# A minibinder against a Vibrio RcpC/CpaB protein

The surface covered by this binder was a β-sheet edge, the sheet face beside it and the neighbouring loops of a Vibrio Flp pilus assembly protein containing an RcpC/CpaB domain. The binder had 87 residues. None of the designs was made or assayed, so all structures and binding outcomes here are computed.

Target sequence: MKLNLKWLAVASLLAGPAHAAYEIQTTKGFEQTSHIYTGDTIREVGSINSFQTSGEIIVSVESAHASEVFDTVKQLDVQLVLSIDRSSDTKMVVINAGDKDLLDVQQTLQSLPGVTQVSLSAKQQDRAQ

Starting binder: PFIIIIKNGDGKPILVEPFDSLKELTRFLRFFLKNRGFSDERIELVIRIILEVLSDDSNDSPELDINLTNDDGRTYHMIILIEEEEQ

In silico complex, binder last:
């Protein structure tokens, strides 16, 4: 398998690559949204699982196209947090979107050549104590 | 067992250390990152992703090449070498 980082598959399993729609938690329940910000509680349409966004976005990209991801990260004025690879084929890149619309950032990164997955990261949940 | 090599943003090596276990490696990483201007939330994200990449059995490369940016924009280059134990 060329892309062997099952993390992105697990992290975005319920989203799917062509699944563009999320719902945001409001006082009325979950509603469709075109804007997602750090700290929002969201779920993918059709999912029973929700999570609070951390503001980090995890990108999986073919190594040959990684420079385009880095250039776009700079153009979007988002912070590069981490880049990691273990093979010559793929690179994982993590960014922090700060106060920017996470959905806009995600869609921009997903449109780049060689990008195979773009996942919104969940905030670490404290125990309910 | 693991060997970690850490370089600052200009490529100057800061540290080369061996570790006997993943648990000891992650304990060290939390300590190192805390002292280098990483927030607790970012530390746990970095550790989680490193552990997930290391647990991926479908890639047997002995080397992870990692670039990190702390909350102040300072960068670190980290290489984790995975050594097979003598049996």
């Amino acid at each position: 398998m060329k892309l062997n980082l099952k993390w992105l598959a697990v992290a975005s399993l319920l989203a799917g690559p062509a699944h563009a729609a999320y719902e945001i938690q409001t006082t009325k329940g979950f509603e469709q949204t075109s804007h997602i910000y750090t700290g929002d509680t969201i779920r993918e349409v059709g999912s029973i699982n929700s999570f609070q966004t951390s503001g980090e976005i995890i990108v999986s990209v073919e190594s040959a196209h990684a420079s385009e991801v880095f250039d776009t990260v700079k153009q979007l004025d988002v912070q590069l947090v981490l880049s990691i690879d273990r093979s010559s084929d793929t690179k994982m890149v993590v960014i922090n979107a700060g106060d920017k619309d996470l959905l806009d950032v995600q869609q921009t990164l997903q449109s780049l050549p060689g990008v195979t997955q773009v996942s919104l990261s969940a905030k670490q949940q404290d125990r309910a104590q | 067992p693991f060997i970690i090599i850490i370089k600052n943003g200009d490529g100057k090596p800061i540290l080369v250390e061996p570790f006997d276990s993943l648990k000891e490696l992650t304990r060290f990483l939390r300590f190192f990152l805390k002292n280098r201007g990483f927030s607790d939330e970012r530390i746990e994200l970095v550790i989680r992703i490193i552990l997930e990449v290391l647990s991926d059995d479908s890639n047997d490369s002995p080397e992870l090449d990692i670039n990190l940016t702390n909350d102040d924009g300072r960068t670190y280059h980290m290489i984790i070498l995975i050594e097979e134990e003598e049996q």

The binder's third strand paired with the target's edge strand, through backbone hydrogen bonds from Asp65, Asn67 and Thr69 to target Asp85, Ser83 and Val81. Its second helix lay across target Glu56, Leu82 and Ile84, while the helix end and following loop met target Arg86. Each step made substitutions in the working design, the best binder up to that point.

## Step 1: Asn59 to Tyr

There was reason to expect that Asn59 to Tyr weakened binding. Both side chains rested against target Arg86 from the binder's loop, but binder Val53 lost contact with target Ile84. The ring may have disturbed the nearby helix end, and Asn59 stayed.

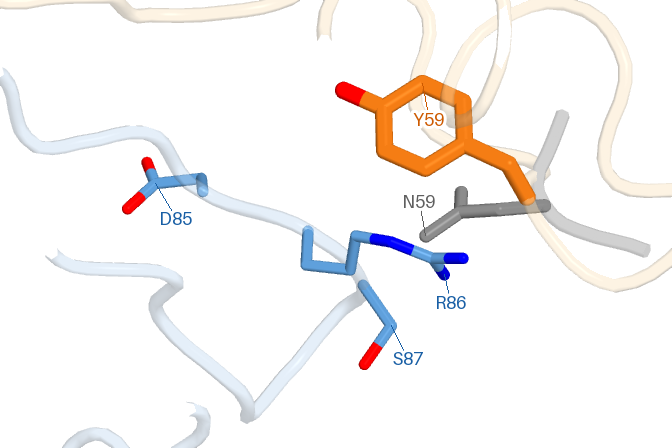
Asn59 to Tyr beside target Asp85, Arg86 and Ser87, with the old side chain gray, the new one orange and target residues blue. In every panel, a dashed line is a polar contact in that particular model; the text follows the consensus of the predictions, so the two can differ.

## Step 2: Asn59 to Pro, Ser61 to Glu, Glu86 to Asn

Between this variant and the working design, the prediction favored the working design. Ser61 had hydrogen-bonded with target Arg86, whereas Glu61 only lay against target Ser87, and Pro59 made no lasting contact. Binder position 86 was off the interface throughout. Releasing the arginine was the likely cost, though the substitutions could not be judged separately.

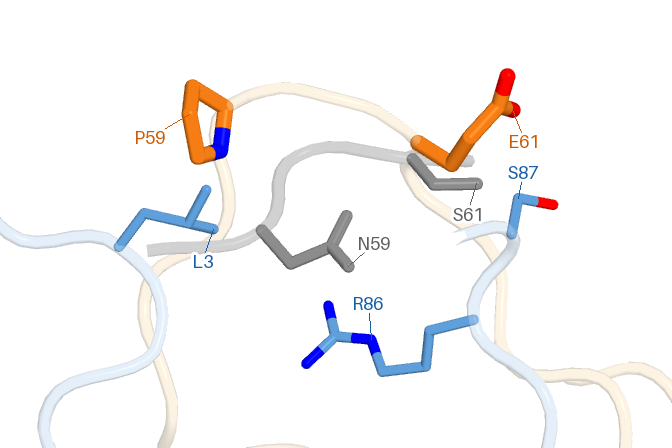
Ser61 to Glu and Asn59 to Pro, with target Leu3, Arg86 and Ser87.

## Step 3: Leu45 to His

With Leu45 to His, the binder was expected to bind much less tightly. Leu45 had projected from the helix onto target Glu56; the histidine variant could not be placed reliably on the target. A rigid, polar ring was presumably a poor substitute for leucine here.

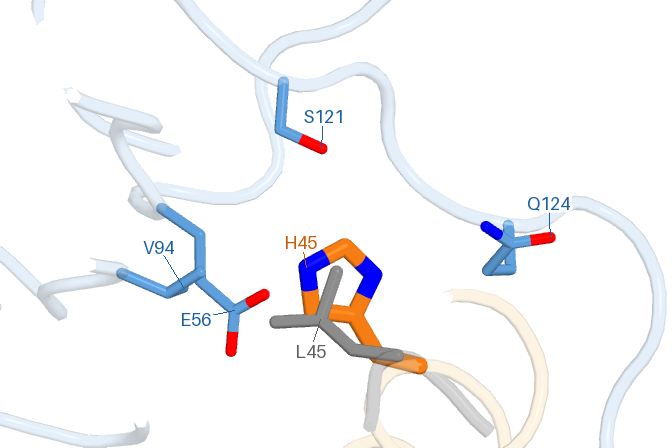
Leu45 to His, with target Glu56, Val94, Ser121 and Gln124.

## Step 4: Asn59 to Trp

The Trp59 variant was predicted to bind less tightly than the working design. The indole reached target Asp85 as well as Arg86, but binder Val53 lost its packing against target Ile84 and Arg86. An unfavorable approach of binder Glu41 to target Glu56 also disappeared. As with tyrosine, a large ring seemed to come at Val53's expense.

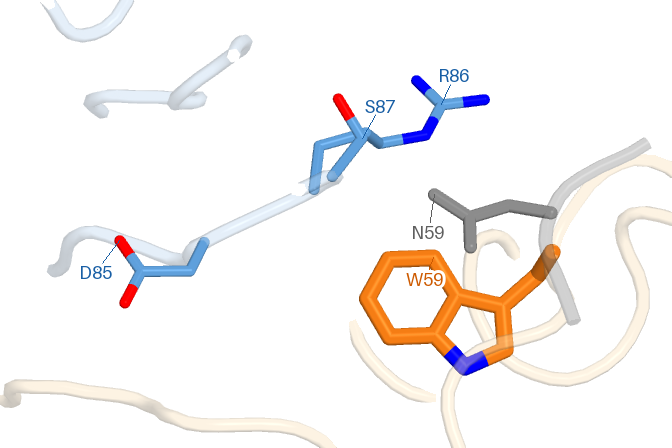
Asn59 to Trp, with target Asp85, Arg86 and Ser87.

## Step 5: Glu52 to Gln, Ser55 to Arg, Asn67 to Glu

Modelled binding after these substitutions moved neither up nor down to any clear degree. On the helix, Gln52 just grazed target Met92, and position 55 remained out of contact. Glu67 preserved the main-chain pairing with target Ser83, which needs no particular side chain. The working design was unchanged.

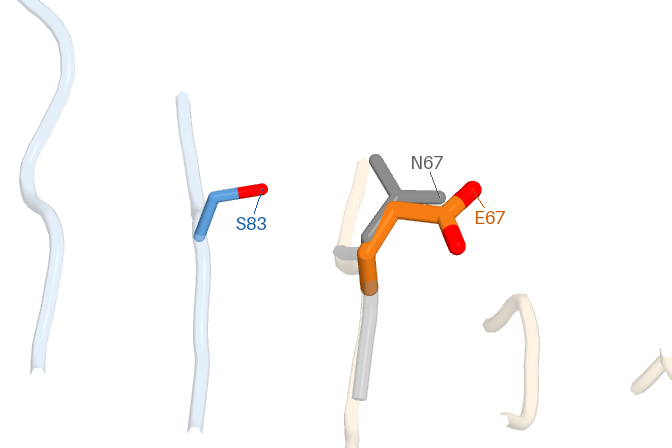
Asn67 to Glu, with target Ser83.

## Step 6: Ile49 to Thr, Ser61 to Ala, Leu68 to Phe

These substitutions gave reason to expect far weaker binding. Ile49 and Leu68 had both packed against target Leu82, and Ser61 had held target Arg86; the variant had no trustworthy bound arrangement. Added polarity at 49, added bulk at 68 and the missing hydroxyl at 61 could each have contributed.

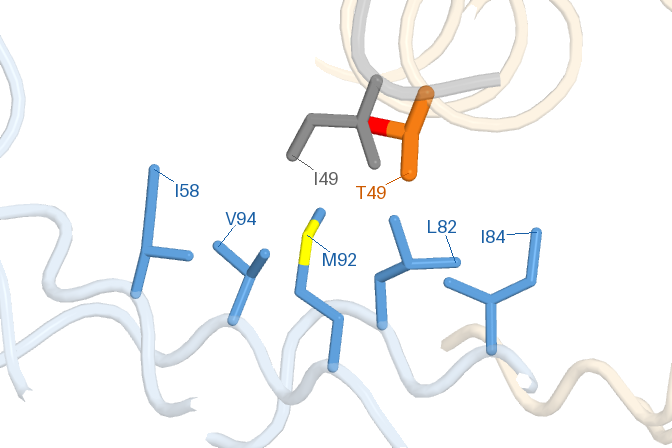
Ile49 to Thr, with target Ile58, Leu82, Ile84, Met92 and Val94.

## Step 7: Val46 to Ile, Ile49 to Leu, Thr69 to Val

Of this variant and the working design, the better predicted binder was the variant. Ile46 reached target Leu82, which valine had not, while position 49 shifted from Leu82 to target Met92. Val69 gave up threonine's hydrogen bond to the backbone of target Leu80, but packed against that residue and kept the strand pairing.

Elsewhere, binder Arg42 traded its hydrogen bond with target Gln79 for a salt bridge with target Glu56, and binder Leu64 left target Ile84. Better coverage of the hydrophobic sheet face was a plausible explanation, though no single substitution could take the credit. All three entered the working design.

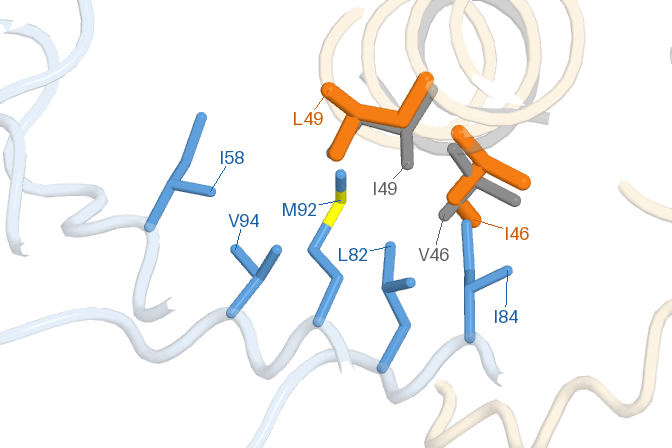
Ile49 to Leu and Val46 to Ile, with target Ile58, Leu82, Ile84, Met92 and Val94.

## Step 8: Arg48 to Met, Asn59 to Pro, Ser61 to Glu

With these changes, the binder was expected to bind less tightly. Arg48 had only brushed target Ser121 and Gln124, whereas Met48 packed against target Trp7, as did binder Glu52. Pro59 and Glu61, however, forfeited the loop's hydrogen bonds to target Arg86. That loss echoed step 2 and probably outweighed the new packing.

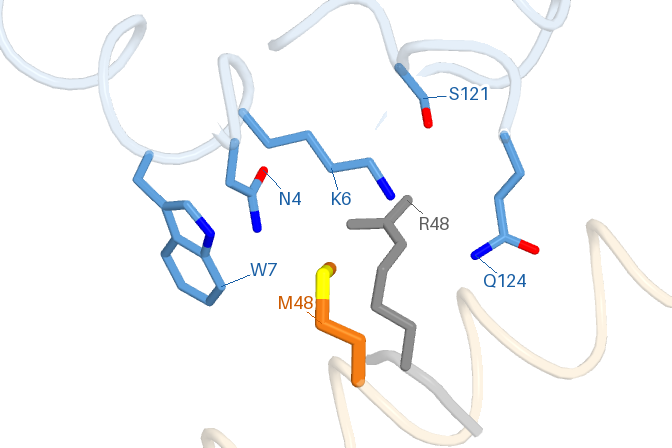
Arg48 to Met, with target Asn4, Lys6, Trp7, Ser121 and Gln124.

## Step 9: Ile46 to Leu, Arg48 to Lys, Ser58 to Thr

This variant was predicted to bind about as tightly as the working design. Leu46 still met target Leu82, Lys48 stayed at the fringe near target Gln124, and loop position 58 remained uninvolved. Binder Leu49 moved from target Met92 to Ile84, which binder Val53 released. These conservative swaps apparently just redistributed the packing, and none was kept.

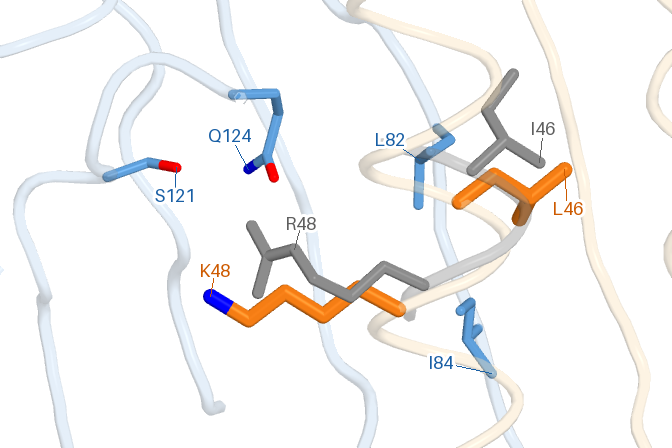
Ile46 to Leu and Arg48 to Lys, with target Leu82, Ile84, Ser121 and Gln124.

## Step 10: Leu49 to His

Computed binding moved downward after Leu49 to His. Leucine had rested on target Met92; histidine also touched target Ile58, Leu82 and Val94. Meanwhile binder Ile46 lost target Leu82, and binder Arg42 returned from target Glu56 to Gln79. Burying polar ring nitrogens among hydrophobic side chains probably cost more than the broader contact repaid.

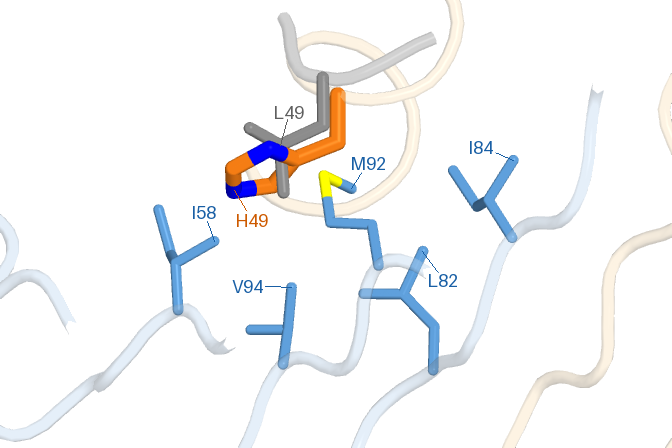
Leu49 to His, with target Ile58, Leu82, Ile84, Met92 and Val94.

## Step 11: Ile50 to Ala

Ile50 to Ala could be expected to weaken binding. This helix residue had only skimmed target Ile84, and alanine fell short of it, while binder Leu64 regained that contact. So small an interface change hardly explained the result; Ile50 may have supported the binder's own core.

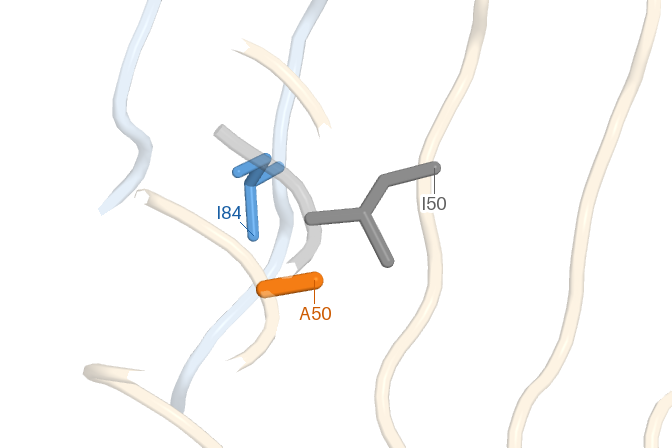
Ile50 to Ala, with target Ile84.

## Step 12: Glu41 to Lys, Leu45 to Phe, Asp65 to Thr

The working design was the better predicted binder of the two. Lys41 lost glutamate's light contact with target Lys123 and Gln124, and Thr65 kept the backbone pairing with target Asp85. Phe45 extended past target Glu56 to Val94, and binder Leu49 gained packing, but binder Arg42 lost its salt bridge. The ring may have crowded the helix, although it was not tested alone here.

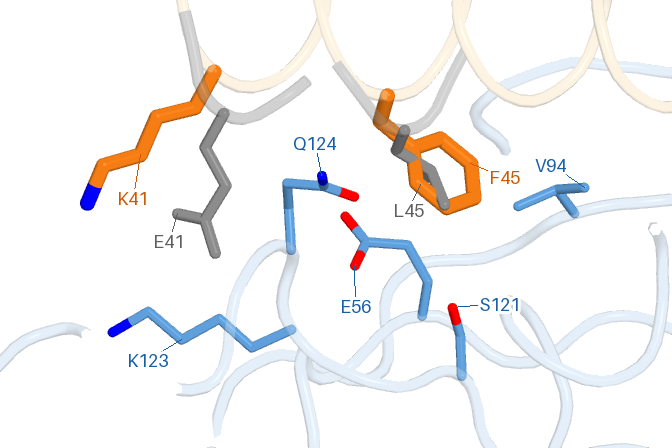
Leu45 to Phe and Glu41 to Lys, with target Glu56, Val94, Ser121, Lys123 and Gln124.

## Step 13: Arg42 to Phe

With Arg42 to Phe, the binder was expected to bind more tightly. Arginine had packed on target Val81 and formed the salt bridge with target Glu56; phenylalanine lay against both Val81 and Leu82. Binder Ile46 lost target Leu82, and binder Val69 lost target Leu80. Covering the nonpolar edge strand with a ring was apparently worth more than the ion pair, for which water competes. Phe42 joined the working design.

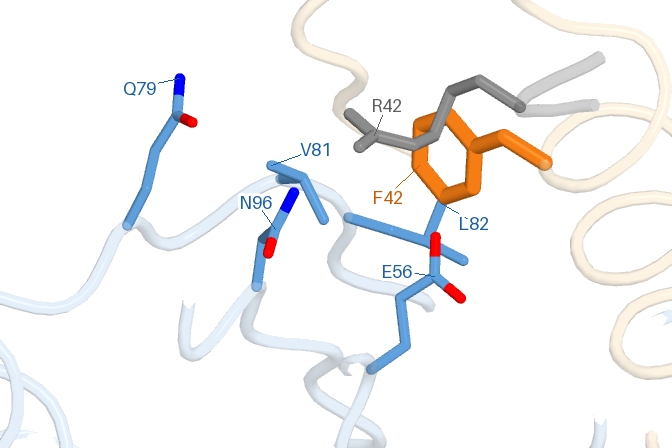
Arg42 to Phe, with target Glu56, Gln79, Val81, Leu82 and Asn96.

## Step 14: Glu44 to Asn, Leu45 to Phe, Ser61 to Glu

This variant was predicted to bind far less tightly than the working design. The original side chains had met target Gln124, Glu56 and Arg86, respectively, but the new complex was too uncertain for contacts to be read. Phe45 and Glu61 had both appeared in poorer variants, so either might have been responsible, and Asn44 could not be excluded.

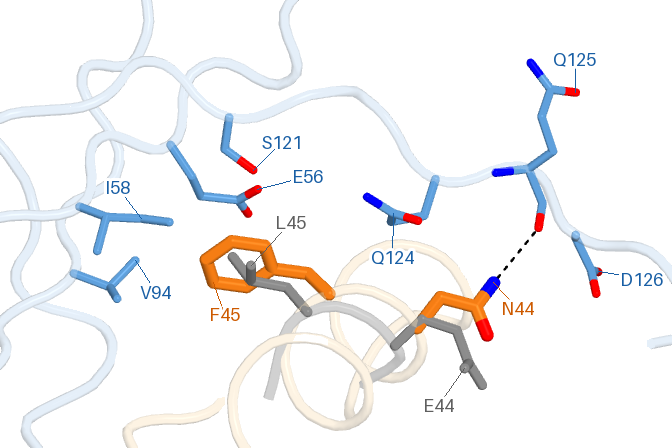
Leu45 to Phe and Glu44 to Asn, with target Glu56, Ile58, Val94, Ser121 and Gln124 to Asp126.

## Step 15: Leu45 to Phe

Modelled binding fell sharply after Leu45 to Phe alone. The ring kept target Glu56 and added Ile58, Val94 and Ser121, while binder Phe42 lost target Leu82. Taken with the histidine result, this suggested that a ring at 45 kept the helix from seating properly, however much it touched. Leu45 stayed.

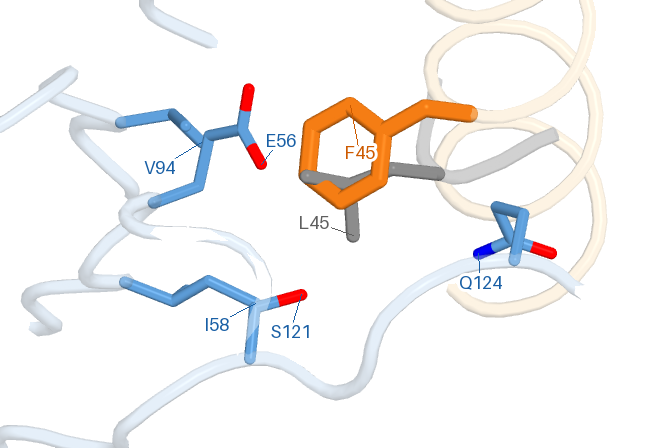
Leu45 to Phe, with target Glu56, Ile58, Val94, Ser121 and Gln124.

## Step 16: Phe42 to Arg, Val53 to Ser, Asn67 to Ile

There was reason to expect weaker binding from these substitutions. Arg42 hydrogen-bonded to target Gln79 and kept Val81, but lacked phenylalanine's contact with Leu82. Ser53 scarcely reached target Ile84 and Arg86, where valine had packed. Ile67 retained the backbone pairing but lost a side-chain hydrogen bond to target Ser83. The reversal at 42 probably contributed, given step 13, though the others may have too.

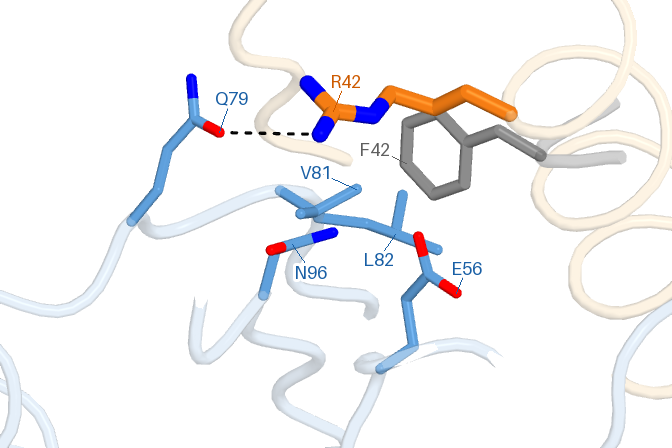
Phe42 to Arg, with target Glu56, Gln79, Val81, Leu82 and Asn96.

## The resulting design

The best design came from step 13 and carried Arg42 to Phe, Val46 to Ile, Ile49 to Leu and Thr69 to Val. It was predicted to bind better than the starting binder, with a confidently modelled interface.

Final binder: PFIIIIKNGDGKPILVEPFDSLKELTRFLRFFLKNRGFSDEFIELIIRLILEVLSDDSNDSPELDINLVNDDGRTYHMIILIEEEEQ

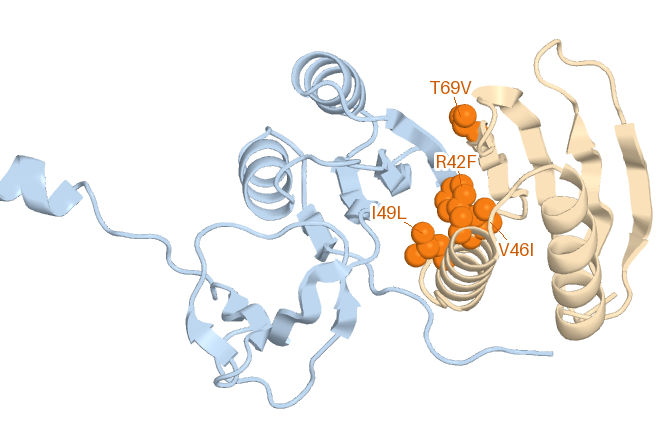
The final complex, with the target pale blue, the binder pale orange and side chains that differ from the start as orange spheres.

## What this target wants from a binder

The predictions favored a binder strand paired with target Val81, Ser83 and Asp85, with nonpolar Ile66 and Leu68 covering target Ile84 and Leu82. On the helix, they favored phenylalanine at 42 over target Val81 and Leu82, leucine at 45 against target Glu56, and an aliphatic residue at 49 by target Ile58 and Met92. Ile46 and Val69 were supported only as part of a group, and Ile50 was worth keeping despite its slight contact.

Around target Arg86, the favored designs retained Val53, the Leu54 backbone, and the small polar Asn59 and Ser61. The changes to avoid were rings at 45 or 59, histidine at 49, and combinations that stripped the loop's hydrogen bonds to that arginine. Touching more of the target did not by itself improve predicted binding; each side chain's shape and polarity seemed to matter more.